The starting design is a 112-residue nanobody (VHH) directed at a NUDIX hydrolase from Clostridiaceae. The structures described here, and the effect of each swap on the interface, are computed rather than measured.

Target sequence: MKEIIKSKEQVYQGKIFNVERVLVELPNGQDGIRDILRHPGAVAILAVNDHNEILMEKQYRTALDRVIFEIPAGKVDPGEEKASTAIRELEEETGFTTQNIELLGDVALAAGYSDEVISIYLAKDLVAGSDKPDDDEFLEWEFIPKDMVMELIRSNFIQDSKTICAMLYFEMRMKL

Starting nanobody: EVQLVESGGGLVQAGGSLRLSCVASGISLEDNLNAWYRQPPGNERDWVATINRDTPAYADSVKGRFTVSRDNAKNTLYLQMNSLEPEDTATYYCWDWLRSIWGQGTLVTVSS

Residues are numbered sequentially along each chain, not by an antibody scheme. The nanobody sits against a target helix that includes D147, M148, E151 and L152, along with the strands and loops beside it. Framework residues Y37 and W47 lie over the start of that helix, and E44 hydrogen-bonds to the target's H51. CDR1 and CDR2 cover the helix and the target's loop residue F157, while CDR3 reaches the strands, making hydrogen bonds to the target's K58 and E142.

## W97M

The first mutant changes W97 in CDR3, which rests against the target's K58, V67, I68, F69 and F157 and hydrogen-bonds to K58 through its backbone. Predicted affinity falls sharply from that of the starting design. The mutant cannot be placed on the target with confidence, so its contacts are unknown. Methionine is hydrophobic too, but its thin, flexible chain probably cannot cover this patch as the broad indole ring does.

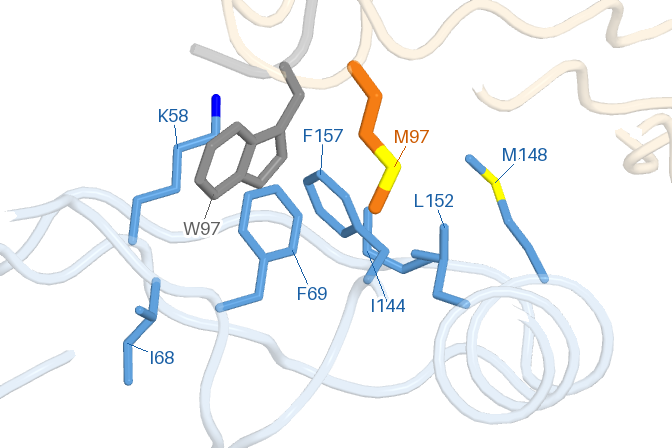
W97M near the target's K58, I68, F69 and F157, with the old side chain in gray, the new one in orange and target residues in blue. Only one of the repeated predictions is pictured each time, with dashes for its possible hydrogen bonds; the text counts only contacts that most of the models share.

## L33E

L33, in CDR1, lies against the target's L152 and F157. Glutamate here is strongly disfavored by the calculation, and no reliable binding geometry emerges. The likely cost is placing a charge between hydrophobic side chains, where it would lose water and gain no polar partner.

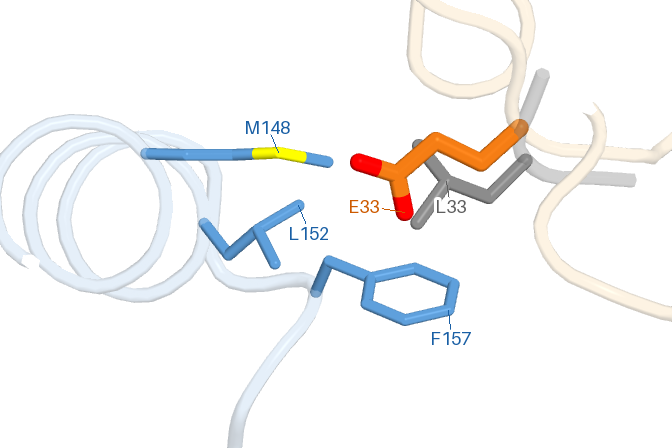
L33E beside the target's M148, L152 and F157.

## A57F

In CDR2, A57 touches E151 on the target helix. With phenylalanine in its place, predicted affinity is about level with the starting design, which remains the running best. The ring keeps the E151 contact and reaches the target's L152, but the binder's Y37 loses the target's M148 and its W47 loses E151. The gain and the losses may simply cancel.

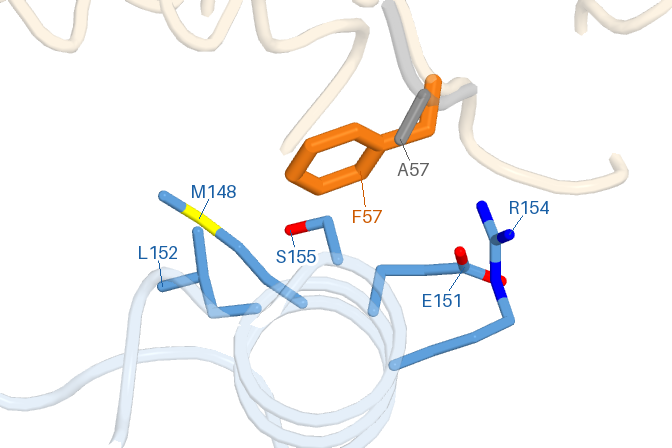
A57F with the target's E151, L152 and nearby helix residues.

## R99P

R99 sits in CDR3 and only grazes the target's K58. The swap to proline is predicted to stabilize the complex, and this mutant becomes the running best.

Proline makes just as little contact, but the hydrogen bonds around it change. The binder's L98 and S100 give up their bonds to the target's K58, and S100 bonds to the target's E142 instead. Proline restricts the backbone and may hold the loop in a shape that suits this arrangement. Removing a positive charge near a lysine could also help.

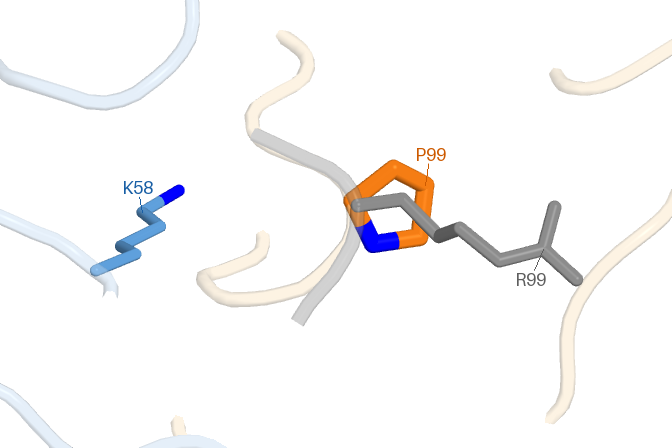
R99P next to the target's K58.

## S100P

With R99P carried forward, S100 in CDR3 hydrogen-bonds to the target's E142. Changing it to proline makes predicted affinity fall steeply. P100 has only marginal contact with the target's K58 and E142, and the bond is gone. Proline has neither a hydroxyl nor a backbone NH to offer a carboxylate, and a second consecutive proline may also distort the loop.

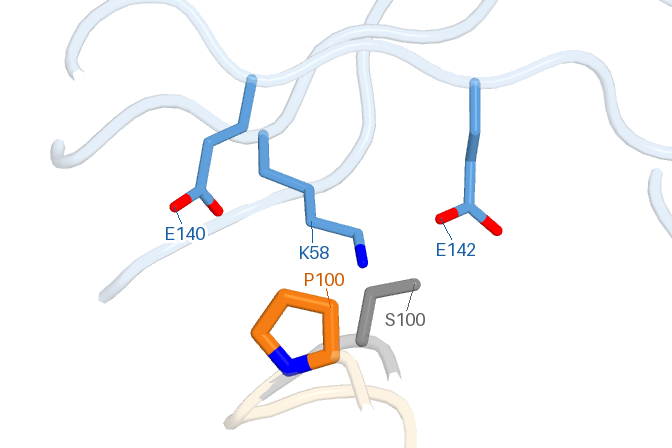
S100P with the target's K58, E140 and E142.

## L33M

This mutant puts methionine in place of the CDR1 leucine that contacts the target's L152 and F157. The calculation has no clear preference, so R99P alone stays the running best. M33 keeps both contacts and adds the target's M148, while the binder's T50 loses its hold on that same residue. A nonpolar chain of similar volume appears able to do the leucine's job.

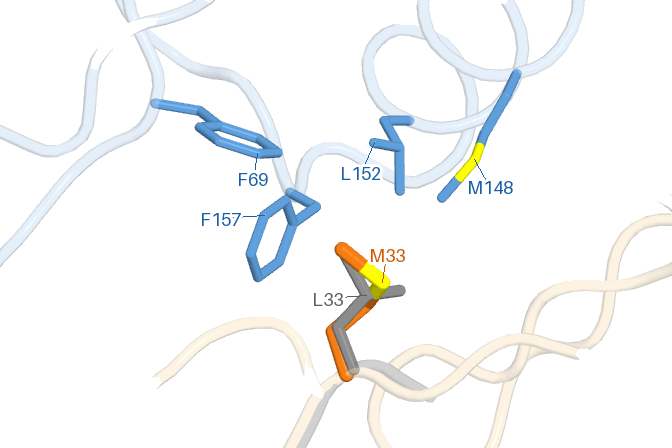
L33M among the target's F69, M148, L152 and F157.

## A57L

Here leucine replaces A57, the small CDR2 residue against the target's E151. The swap is predicted to destabilize the complex. L57 still touches E151 and also reaches the target's S155, so an added contact is not necessarily a gain. Both neighbors are polar and may offer leucine little. Bulk alone cannot be the reason, since the larger phenylalanine is tolerated, and the contacts do not fully explain the difference.

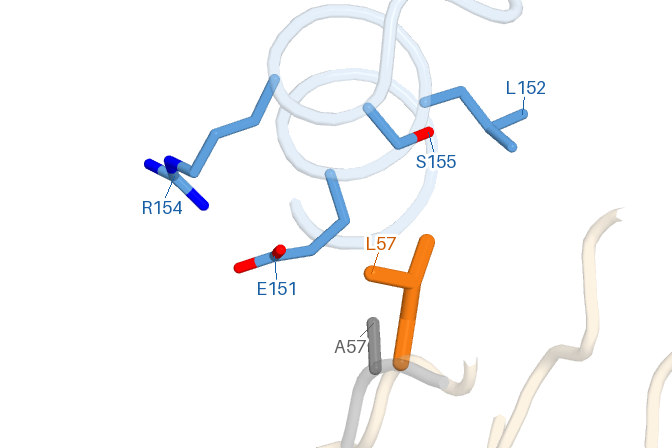
A57L near the target's E151, L152, R154 and S155.

## A35F

A35, at the end of CDR1, makes only glancing contact with the target's M148. The calculation heavily disfavors phenylalanine here and yields no trustworthy arrangement of the two proteins. Light contact need not mean spare room. The binder's Y37, W47, T50 and W95 gather around M148 in the starting design, and an extra ring probably crowds that cluster.

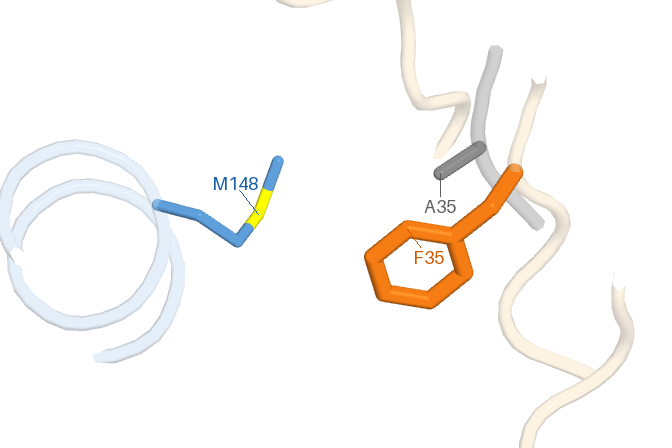
A35F facing the target's M148.

## W95F

In the running best, W95 of CDR3 hydrogen-bonds to the target's E142 and presses against both E142 and M148. Predicted affinity falls a long way when it becomes phenylalanine, and the mutant's placement is too uncertain to read contacts from. Phenylalanine is smaller and lacks the indole NH, so lost packing and lost hydrogen bonding could both contribute. This swap does not separate them.

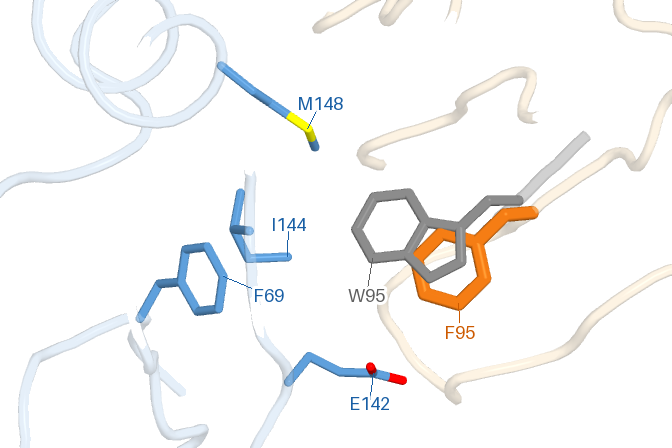
W95F with the target's F69, E142, I144 and M148.

## N52Y

N52, in CDR2, lies against the target's F157. Tyrosine leaves predicted affinity essentially unchanged and is not carried forward. Y52 keeps the F157 contact, and the binder's T55 now meets the target's S155. Elsewhere, the binder's Y37 and W47 come away from the target's P145, and W95 no longer packs against the target's E142. The nanobody may be shifting to fit the ring, gaining on one side what it loses on the other.

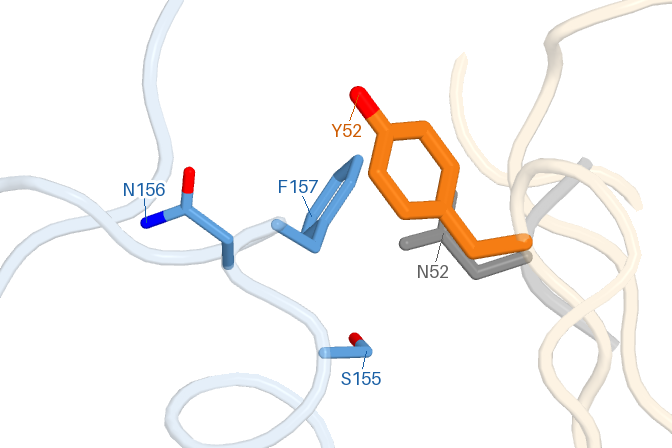
N52Y beside the target's S155, N156 and F157.

## L33Y

Tyrosine now replaces L33, the CDR1 contact for the target's L152 and F157. This is predicted to destabilize the complex severely, leaving no dependable model of the bound state. Taken with the glutamate and methionine mutants, the result suggests a snug, nonpolar site. It accepts leucine or methionine, but a rigid ring with a polar tip is probably a poor fit.

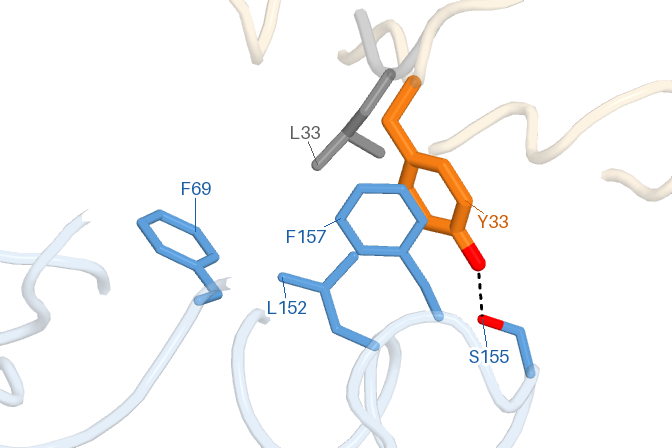
L33Y with the target's F69, L152, S155 and F157.

## N52T

This mutant places threonine at CDR2 position 52, where asparagine touches the target's F157. Predicted affinity rises, making N52T/R99P the running best.

T52 stays against F157. The binder's L33 gains contacts with the target's F69 and M148, and T55 reaches the target's S155, although T50 loses M148. The T55 contact also appears with N52Y, so it is unlikely to account for the gain alone. More plausibly, the compact threonine, with its methyl group, suits the aromatic neighbor and lets L33 settle further into the hydrophobic patch.

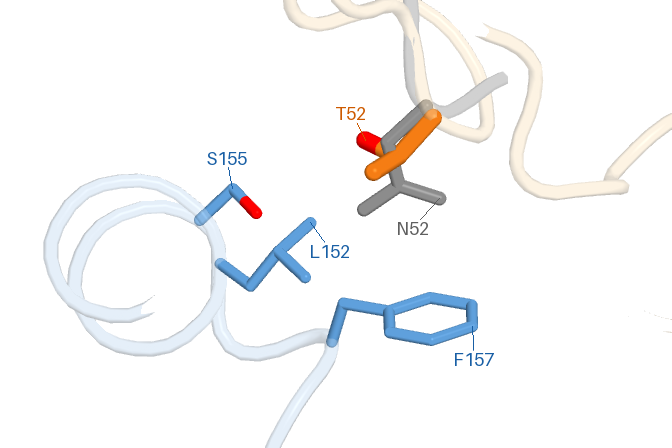
N52T near the target's L152, S155 and F157.

## S100G

In the new running best, S100 of CDR3 still hydrogen-bonds to the target's E142. Glycine at this position is disfavored by the calculation. G100 only skims the target's K58 and E142 and makes no such bond. Removal of the serine hydroxyl is the simplest explanation, perhaps compounded by a looser loop.

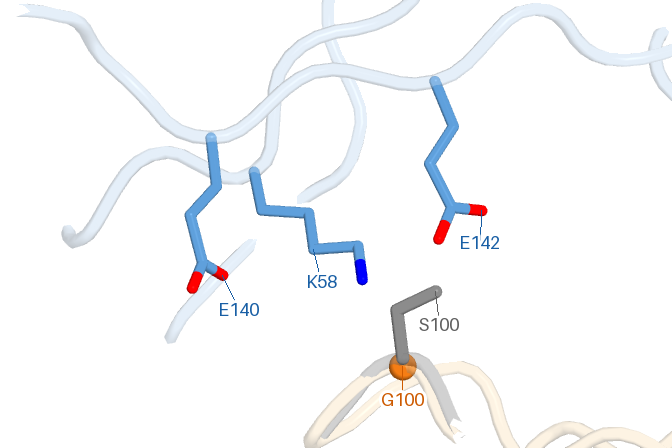
G100 in place of S100 (S100G), with the target's K58, E140 and E142.

## S100N

The same serine, bonded to the target's E142, is next changed to asparagine. Predicted affinity falls. N100 brushes the target's K58, E140 and E142 without bonding to any of them. Asparagine can donate hydrogen bonds, but its longer side chain apparently does not put the donor in the right place. Proline, glycine and asparagine all lose this bond and all lower predicted affinity, which points to a specific role for serine.

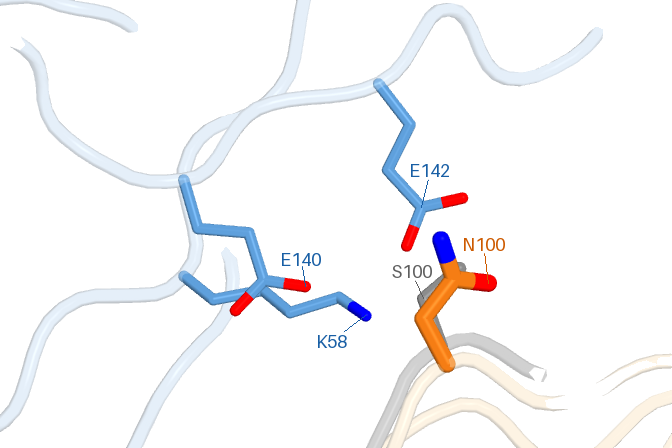
S100N alongside the target's K58, E140 and E142.

## W97D

Aspartate replaces W97, the CDR3 residue that spans the target's K58, V67, I68, F69 and F157. The swap is predicted to destabilize the complex greatly. D97 retains the backbone hydrogen bond to K58, but its packing shrinks to F69 alone, and the binder's W95 also loses the target's I144 and M148. The backbone bond is evidently not enough. As with methionine, the missing ring is the likely cause, and aspartate also brings a charge to a largely nonpolar patch.

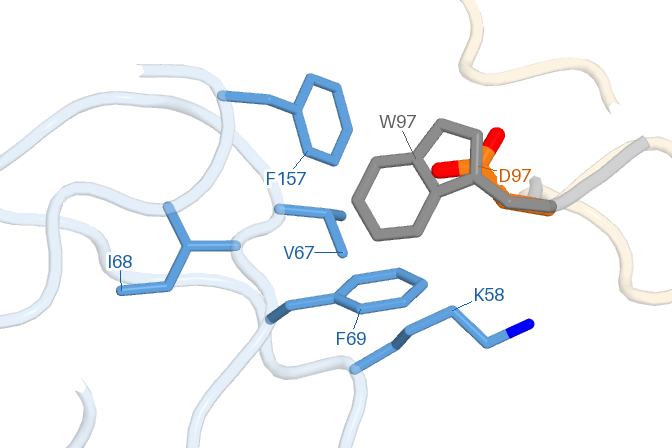
W97D with the target's K58, V67, I68, F69 and F157.

## A57G

Glycine removes the methyl group of A57, which rests on the target's E151. The calculation favors this mutant over N52T/R99P, and it becomes the running best.

G57 hardly touches E151, and the binder's L33 loses its contact with the target's M148. However, the neighboring binder residue P56 gains a backbone hydrogen bond to the target's R154. Glycine probably lets CDR2 bend or approach the helix in a way that alanine, leucine and phenylalanine do not, since none of them shows that bond.

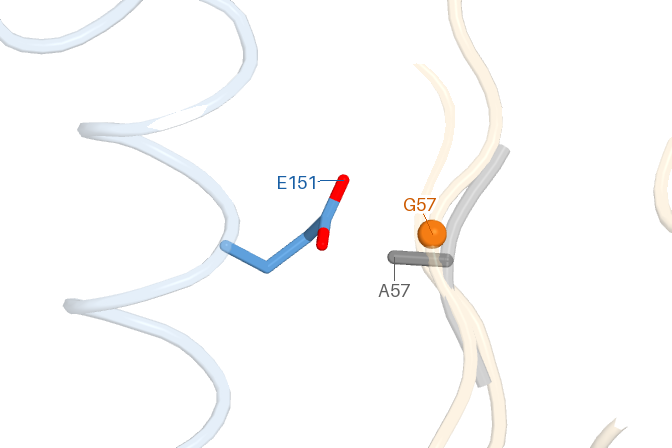
A57G next to the target's E151.

## The resulting design

The best design overall is N52T/A57G/R99P. Its predicted affinity is far above that of the starting design, and its interface is modelled with confidence.

Final nanobody: EVQLVESGGGLVQAGGSLRLSCVASGISLEDNLNAWYRQPPGNERDWVATITRDTPGYADSVKGRFTVSRDNAKNTLYLQMNSLEPEDTATYYCWDWLPSIWGQGTLVTVSS

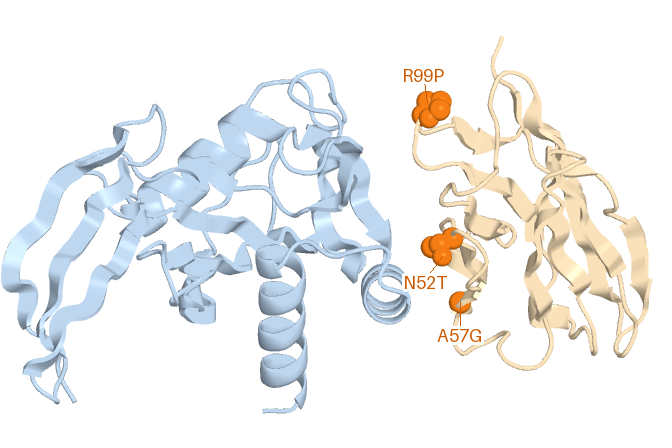
The whole final complex, with the target in pale blue, the binder in pale orange and the side chains that differ from the start as orange spheres.

## What the target wants

The predictions favor a hydrophobic core built on the binder's two CDR3 tryptophans and position 33. W97 covers the target's K58, V67, I68, F69 and F157, while W95 lies on the target's E142, I144 and M148. Position 33 suits a medium-sized nonpolar side chain, leucine or methionine, against the target's L152 and F157. The binder's Y37, W47 and T50 complete the packing around the target's M148, though no mutant tests them.

Around that core, the predictions favor small residues and a well-shaped backbone: threonine at binder position 52 against the target's F157, glycine at 57 so that P56 can bond to the target's R154, proline at 99, and serine at 100 to bond to the target's E142.

The changes they disfavor are smaller side chains in place of either tryptophan, a negative charge at 33 or 97, an aromatic ring at 33 or 35, leucine at 57, and loss of the serine at 100. Rings at 52 and 57 are tolerated but bring no predicted gain.